# A helical minibinder against a DNA alkylation repair protein

A tryptophan marks this site on a DNA alkylation repair protein from Bacillota. It lies near a pair of phenylalanines, in a hydrophobic patch bordered by charged and polar residues. All structures and binding changes described here were computational predictions, not observations.

Target: SVFIREAKKSKSIDWQLLNECWNNDYREFQYFVCDYLKALQKFLVFDDIDKIRPFIKTKQWWDTIDSLDTVIGNINDLRVDDLMLEWSVSDDIWFRRIAINHQRGRKDKTDTVLLEKILINNLNNNEFFINKAIGWVLRDYSKTNTDWVKNFIAKYKPGLSTLSIREASKYLE

Starting binder, 81 residues: MSEFERVFEEVMRGAGPNAESLEEGVERVRARLAERGIEFDIDLVMDLLLEIVQRRVPPGQLPAVHAALNAVYHALEAEQR

Computed backbone of the complex, before any changes:
């Protein structure tokens, strides 16, 4: 869109525009906010996360949450790891889901120590949306490292929901 | 569109966004699938249900709908055991 092209030229994010779009009643405007932030990903810095929090705390459609997870996860700042650990124990399940999924798509660059810590924090859980996220991130990572995911499931099976195991196992033999 | 998906869409066309209506609709889906010899797949049902709810539910009702989806899921898991 013209707004994305303008933001790329100026190398700056129009947070007022994004907040106006987010508060609009039409869902397409929230999708635009997500697309804008993805397109401007490389210009996001750690301090911008506070400006993104309202887009996580409100509306909370799972598709917008699932668009924002890698946006935050791909901010190039070491403090993101500790923030994701903090979010992994949030009372708000949508912050927890972002933490679970923030490394999705990293393939060989996945920090498996961080991933294990975040997933351990969410074992023994009866929340559908969290258990689906656990299954999804494990399934995604199994495309890169099948053995790691098999070993994780075997080690933590008593704490994993059947949903998480079924989802995680779709590409395992 | 698979036969499973067609059955789901037909049965769920009129379901409301609350736990009782969604649960009743899903039970009708189970019965209709059984009549046609189609195996009930809880994960596919939940994926289809999420898609329908996302398209039909106004933004202000999402917390109640999230709770309803959890209730439906747990009822379905309990029936499999």
């Amino acid at each position: 869109s013209v707004f994305i092209r303008e933001a790329k030229k100026s190398k700056s994010i129009d947070w007022q525009l994004l907040n106006e779009c987010w508060n609009n009643d039409y869902r397409e405007f929230q999708y635009f906010v997500c697309d804008y932030l993805k397109a401007l990903q490389k210009f996001l810095v750690f301090d911008d996360i506070d400006k993104i929090r309202p887009f996580i705390k409100t509306k909370q459609w799972w598709d917008t949450i699932d668009s924002l997870d890698t946006v935050i996860g791909n901010i190039n700042d070491l403090r993101v790891d500790d923030l994701m650990l903090e979010w992994s124990v949030s009372d708000d399940i949508w912050f927890r889901r972002i933490a679970i999924n923030h490394q999705r798509g990293r393939k060989d660059k996945t920090d498996t120590v961080l991933l294990e810590k975040i997933l351990i924090n969410n074992l023994n859980n009866n929340e559908f949306f969290i258990n689906k996220a656990i299954g999804w991130v494990l399934r995604d990572y199994s495309k890169t490292n099948t053995d790691w995911v098999k070993n994780f499931i075997a080690k933590y099976k008593p704490g994993l929901s059947t949903l998480s195991i079924r989802e995680a196992s779709k590409y395992l033999e | 569109m698979s036969e499973f998906e067609r059955v789901f869409e037909e049965v769920m066309r009129g379901a409301g966004p609350n736990a009782e209506s969604l649960e009743e609709g899903v039970e009708r889906v189970r019965a209709r699938l059984a009549e046609r010899g189609i195996e009930f797949d809880i994960d596919l049902v939940m994926d289809l249900l999420l898609e329908i709810v996302q398209r039909r539910v106004p933004p202000g009702q999402l917390p109640a709908v999230h709770a309803a989806l959890n209730a439906v899921y747990h009822a379905l898991e309990a029936e499999q055991r």

The binder presented helices 3 and 4 to the target's Trp62, Phe128 and Phe129, and its acidic side chains met the target's Lys132 and Arg166. Each round altered the template, meaning the best design so far, which was replaced only when a variant ranked higher.

## Round 1

D43S/L50F ranked far lower than the template. On binder helix 3, Ser43 traded the aspartate's salt bridge with target Arg166 for a hydrogen bond to Glu167. Phe50 retained the leucine's contacts with target Trp62 and Phe129, but not Phe128. Binder Glu77 also lost its bridge to Arg166. Lost charge pairing and added bulk could each have contributed.

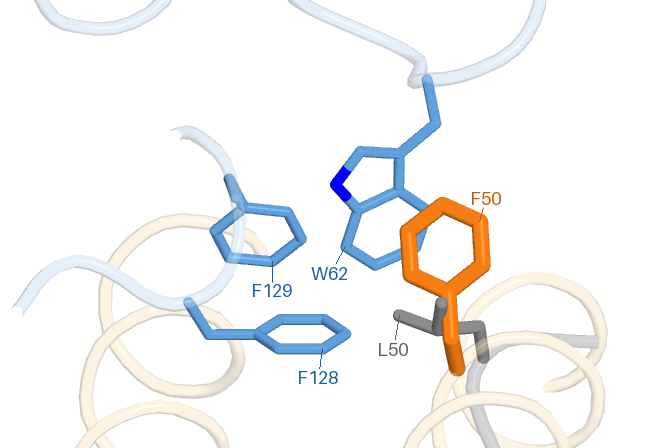
L50F beside target Trp62, Phe128 and Phe129, with the old side chain gray, the new one orange and target residues blue. The close-ups each come from a single predicted structure, whose polar contacts are dashed; the description keeps to bonds found in a majority of the models.

## Round 2

D43L was predicted to be deleterious. Leucine packed against target Leu163 and Arg166 but could not pair with the arginine's charge. Binder Glu77 again lost its salt bridge, and binder Asp47 lay near the like-charged target Glu167. Hydrophobic contact seemed a poor substitute for a carboxylate here.

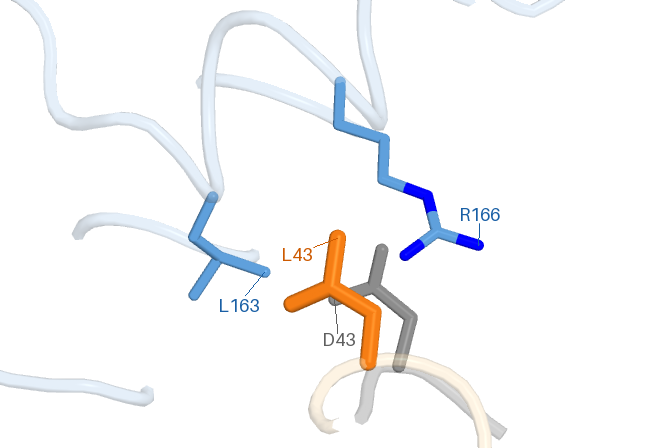
D43L with target Leu163 and Arg166.

## Round 3

I42Q ranked higher and became the template. The isoleucine on helix 3 had only grazed target Arg166, whereas glutamine packed against it. A flexible, polar side chain plausibly suited this charged neighbor better. On helix 4, binder Tyr73 also gained a hydrogen bond to target Asn131.

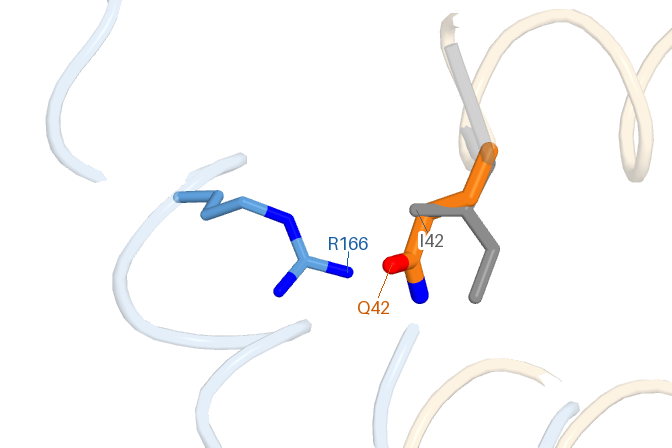
I42Q next to target Arg166.

## Round 4

The pair Q54E/E77P was predicted to be strongly deleterious, and the model could not place the variant with confidence. Binder Gln54, on helix 3, had hydrogen-bonded to target Arg27, Tyr31 and Asp63; Glu77, on helix 4, had engaged Thr162 and Arg166. A glutamate might repel Asp63, while proline removes a charge and tends to disrupt helices. Either could have been responsible.

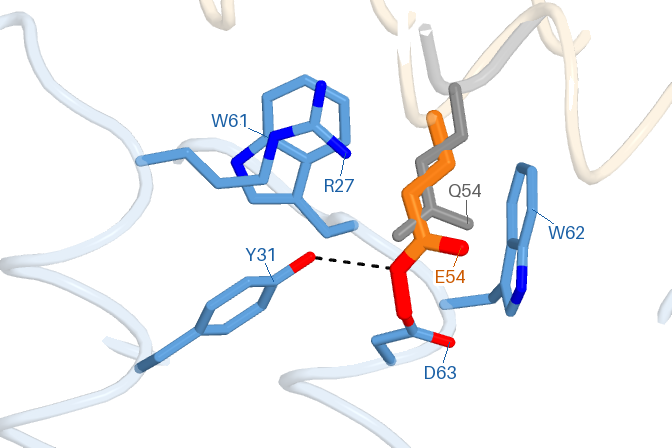
Q54E among target Arg27, Tyr31, Trp62 and Asp63.

## Round 5

With Q42Y, the design ranked lower. The glutamine's packing against target Arg166 disappeared, and tyrosine found no lasting partner. Aromatic rings can stack on arginine, but this one apparently could not from its place on the helix.

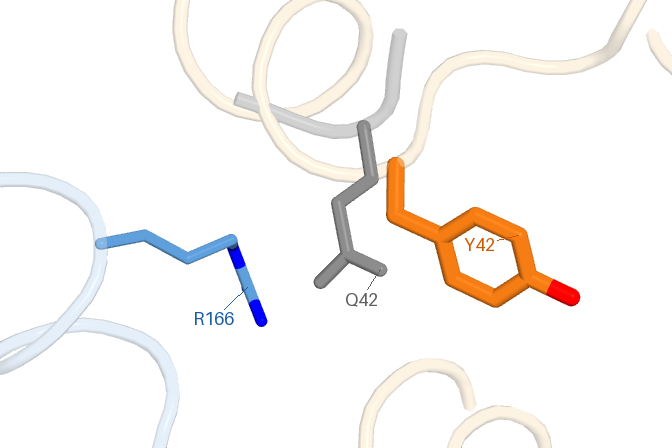
Q42Y and target Arg166.

## Round 6

N70S ranked far below the template and left the binding pose uncertain. From helix 4, the asparagine had hydrogen-bonded to target Glu127 and the backbone of Phe128. Serine is also polar, but was probably too short to bridge them as the amide had.

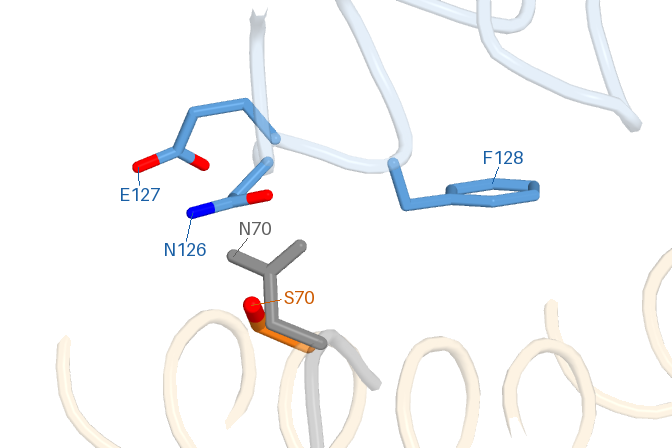
N70S, overlaid on the earlier design's pose, near target Asn126, Glu127 and Phe128.

## Round 7

For D43T/E77D, the prediction was strongly deleterious. Thr43 rested against target Leu163 and Arg166 without a salt bridge. Asp77 kept the glutamate's charge but, being shorter, merely brushed target Thr162 and no longer paired with Arg166. The arginine thus lost its acidic partners, a likely cause of the decline.

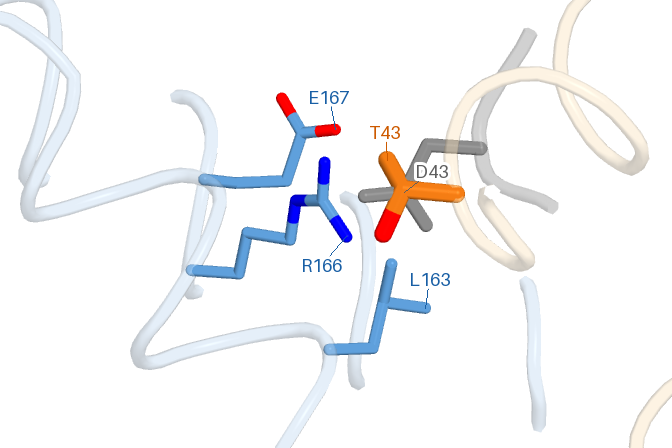
D43T near target Leu163, Arg166 and Glu167.

## Round 8

M46D/L62E ranked much lower. Binder Met46, on helix 3, had packed against target Phe128, which the aspartate hardly reached. On helix 4, binder Glu62 kept the leucine's contacts with target Gln60 and Trp61, touched Lys59 and formed a salt bridge with Arg27. That bridge apparently did not repay the cost of putting charges beside aromatic rings, though the changes were not separated.

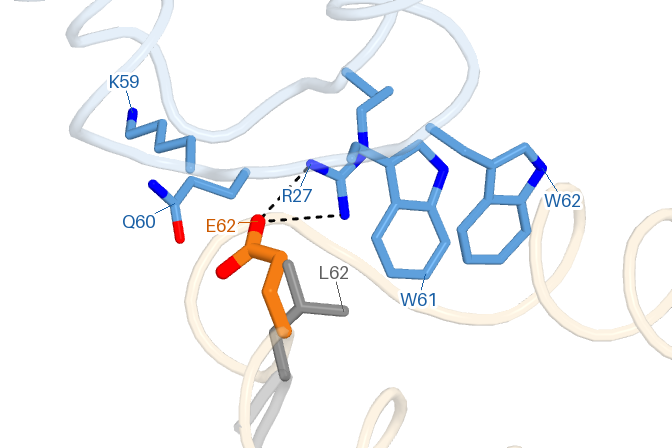
L62E with target Arg27, Lys59, Gln60 and Trp61.

## Round 9

The combination L50F/L69M was predicted to be deleterious. As before, binder Phe50 touched target Trp62 and Phe129 but missed Phe128. On helix 4, Met69 kept the leucine's contact with Phe129 and lost Trp62. Both replacements were hydrophobic, suggesting that shape mattered in this patch.

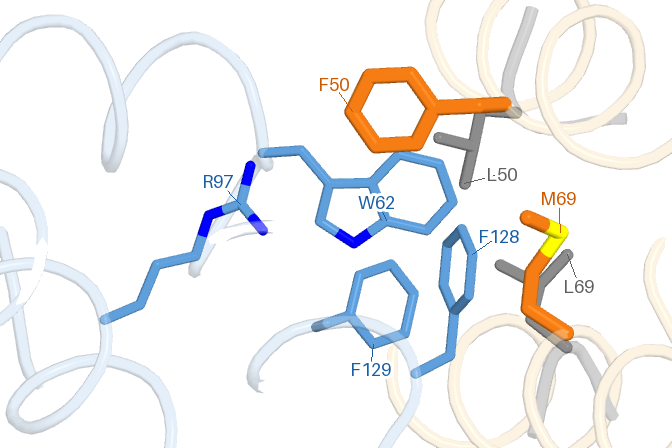
L50F and L69M around target Trp62, Phe128 and Phe129.

## Round 10

E77Q ranked far lower. Glutamine has nearly the shape of glutamate, yet it lost the salt bridge to target Arg166 and the hydrogen bond to Thr162, which it now scarcely touched. This single change pointed to a need for negative charge at binder position 77.

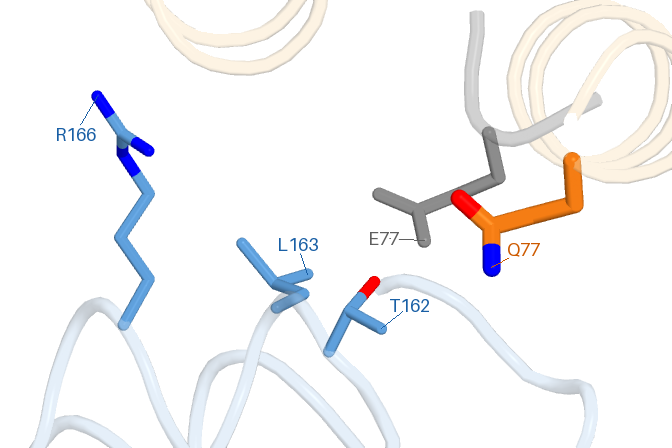
E77Q facing target Thr162, Leu163 and Arg166.

## Round 11

H66Y was predicted to be neutral, so histidine stayed. Tyrosine preserved this helix 4 position's packing against target Trp94 and Phe129, added Trp62 and hydrogen-bonded to the backbone of Gln60. The larger ring fitted, but the contacts did not explain why it brought no gain.

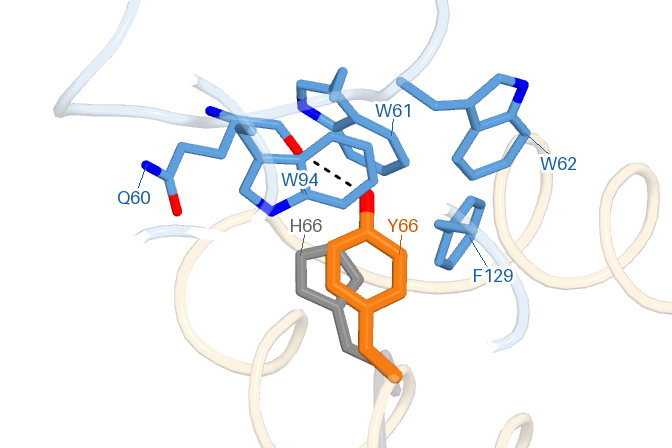
H66Y among target Gln60, Trp62, Trp94 and Phe129.

## Round 12

Q42D/H74E ranked far beneath the template. Despite its complementary charge, binder Asp42 made no stable contact with target Arg166. On helix 4, Glu74 still touched and hydrogen-bonded to target Asn126, but lost the histidine's bond to its backbone. Binder Asn70 also lost its hydrogen bond to target Glu127, and Glu77 its bridge to Arg166, so the disturbance seemed to spread along the helix.

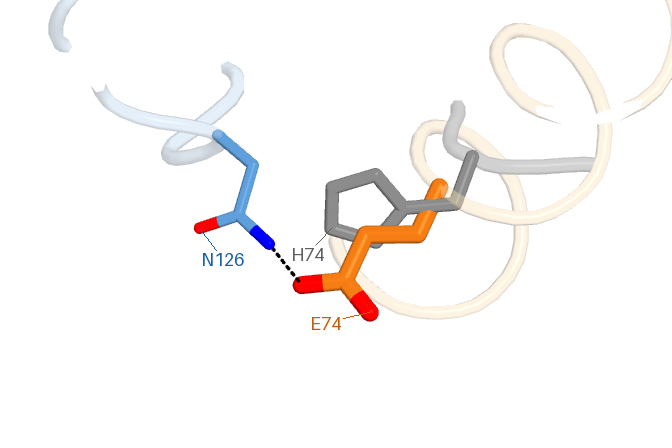
H74E beside target Asn126.

## Round 13

L50F/Y73W was predicted to be highly deleterious. Binder Phe50 again missed target Phe128. Trp73 kept the tyrosine's packing on target Phe128 and Leu163 and reached Asn126, but gave up the hydrogen bond to Asn131. Since Phe50 appeared only in lower-ranked variants, the tryptophan could not be blamed alone.

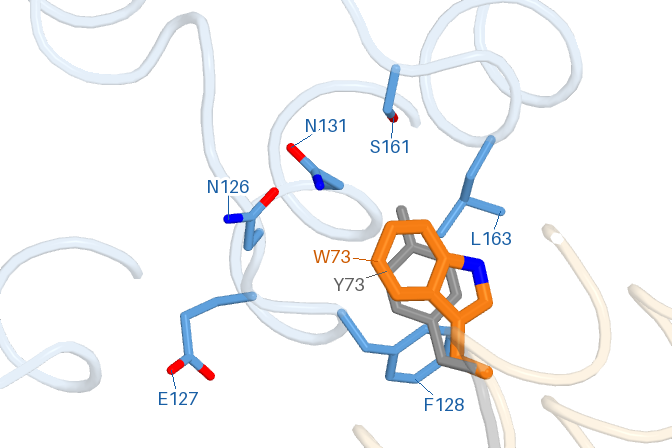
Y73W with target Asn126, Phe128, Asn131 and Leu163.

## Round 14

D47L/L50K ranked far lower, with no reliable placement on the target. The first change removed helix 3's salt bridge to target Lys132. The second put a charge where leucine had met target Trp62, Phe128 and Phe129. Each plausibly mismatched its surroundings.

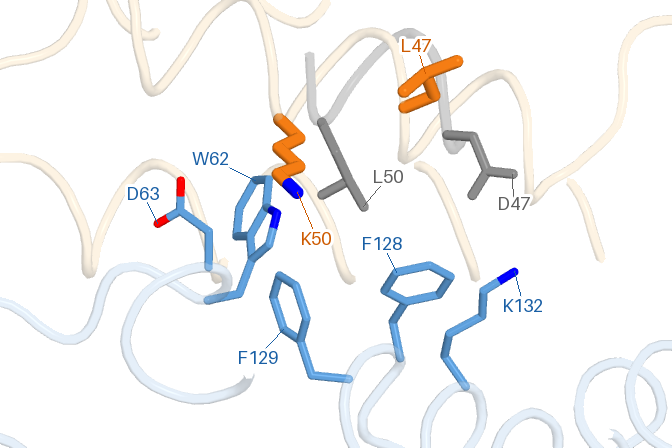
D47L and L50K near target Trp62, Phe128, Phe129 and Lys132.

## Round 15

L50A/H66R was predicted to be beneficial, and both changes entered the template. Binder Ala50 gave up the leucine's packing on target Trp62 and Phe128 but kept Phe129, and its backbone hydrogen-bonded to Trp62. Binder Gln54 gained packing on that tryptophan and a hydrogen bond to its backbone. Arg66 retained the histidine's contacts with target Trp94 and Phe129, adding Ile93 and a salt bridge to Glu127. Alanine may have let helix 3 settle closer while arginine paired with a bordering charge, but neither was tested alone.

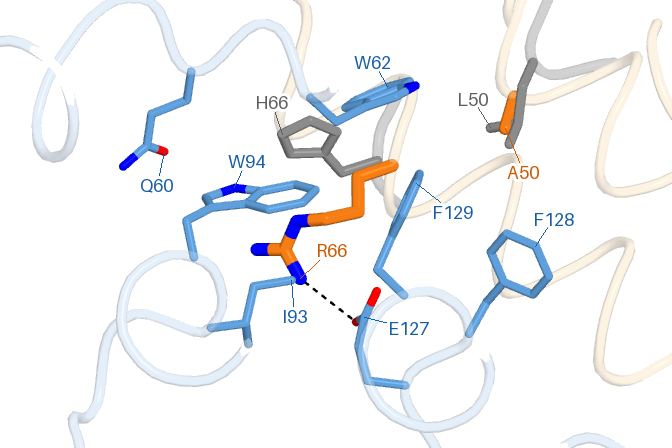
L50A and H66R with target Trp62, Ile93, Trp94, Glu127 and Phe129.

## Round 16

Y73Q ranked much lower than the new template. Glutamine still touched target Phe128 but lost the tyrosine's packing on Leu163 and hydrogen bond to Asn131. Binder His74 also lost its bond to the backbone of target Asn126. Tyrosine's ring and hydroxyl together appeared to suit this partly polar surface.

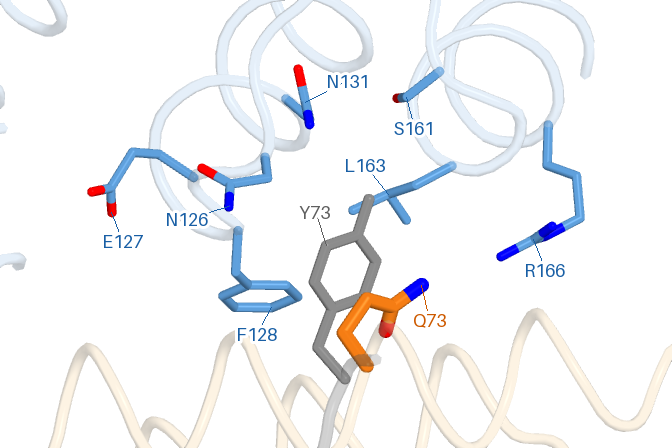
Y73Q near target Phe128, Asn131 and Leu163.

## Round 17

V57I/R66E was predicted to be deleterious. In a binder loop, Val57 had only skimmed target Trp61, and isoleucine made no persistent contact. Glu66 touched target Ile93 and hydrogen-bonded to Trp94, but lost Phe129 and set a negative charge beside Glu127. Repulsion in place of a salt bridge was the likelier cause, although the changes came together.

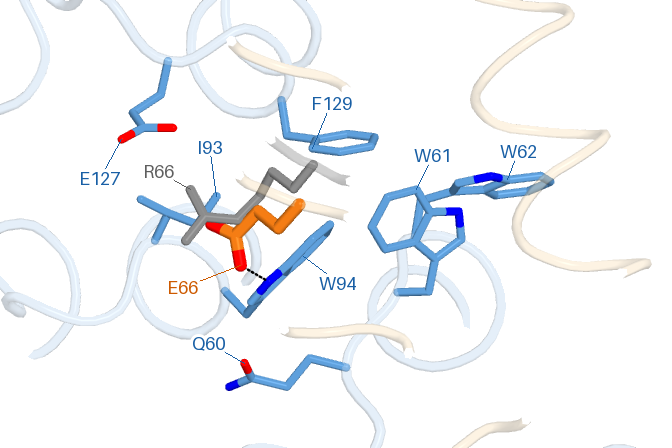
R66E with target Ile93, Trp94, Glu127 and Phe129.

## Round 18

E24A/R66Y ranked about level with the template, which was retained. Binder position 24, on helix 2, had no regular target contact with either residue. Tyr66 lost the arginine's contacts with target Ile93 and Glu127, but packed on Trp62, Trp94 and Phe129 and hydrogen-bonded to the backbone of Gln60 and Trp62. These contacts may have compensated, suggesting that the salt bridge was dispensable.

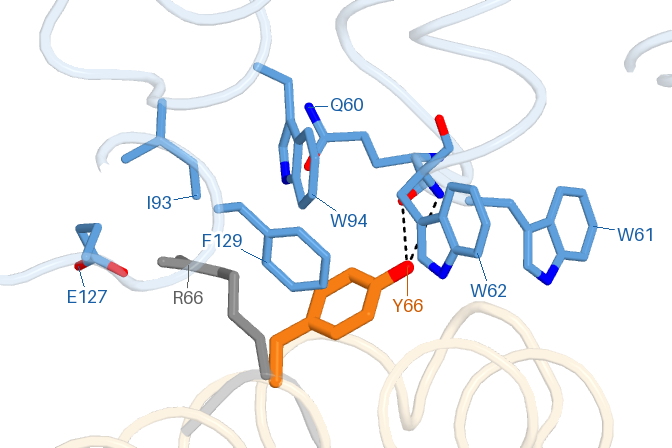
R66Y among target Gln60, Trp62, Trp94, Glu127 and Phe129.

## What the target wants from a binder

The best design came from round 15 and carried I42Q/L50A/H66R. It ranked far higher than the start, and its interface was predicted with confidence.

Final binder: MSEFERVFEEVMRGAGPNAESLEEGVERVRARLAERGIEFDQDLVMDLLAEIVQRRVPPGQLPAVRAALNAVYHALEAEQR

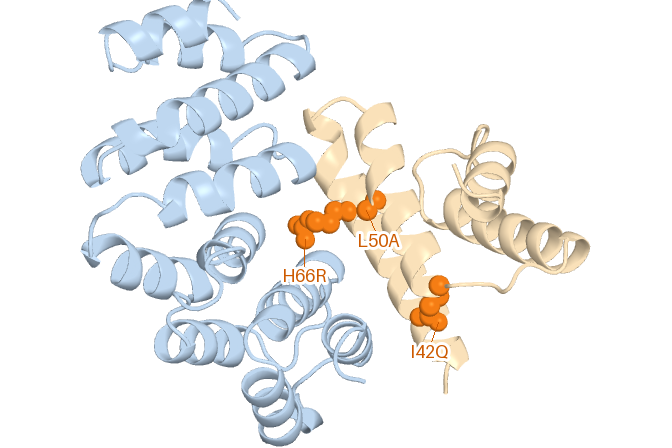
The final complex, with the target pale blue, the binder pale orange and side chains that differ from the start as orange spheres.

The predictions favored acidic partners for target Arg166: aspartate at binder position 43 and a full-length glutamate at 77, with glutamine nearby at 42. On helix 4, they favored Asn70 for its hydrogen bonds to target Glu127 and the Phe128 backbone, and Tyr73 for packing on Phe128 and Leu163 while bonding to Asn131. Single changes supported each of these choices.

At the aromatic patch, the preferred arrangement combined a small alanine at binder position 50 with a large residue at 66, arginine or tyrosine, lying against target Trp94 and Phe129. Binder Met46, Leu62 and Leu69 supplied hydrophobic packing, while Asp47, Gln54 and His74 met target Lys132, the Trp62 region and Asn126, respectively. These six were replaced only in pairs of changes, so their individual importance remained less certain.

The predictions argued against removing the charges facing Arg166, shortening binder Asn70 or removing the ring of Tyr73. Paired changes also cautioned against phenylalanine or lysine at binder position 50 and acids at 46, 62 or 66.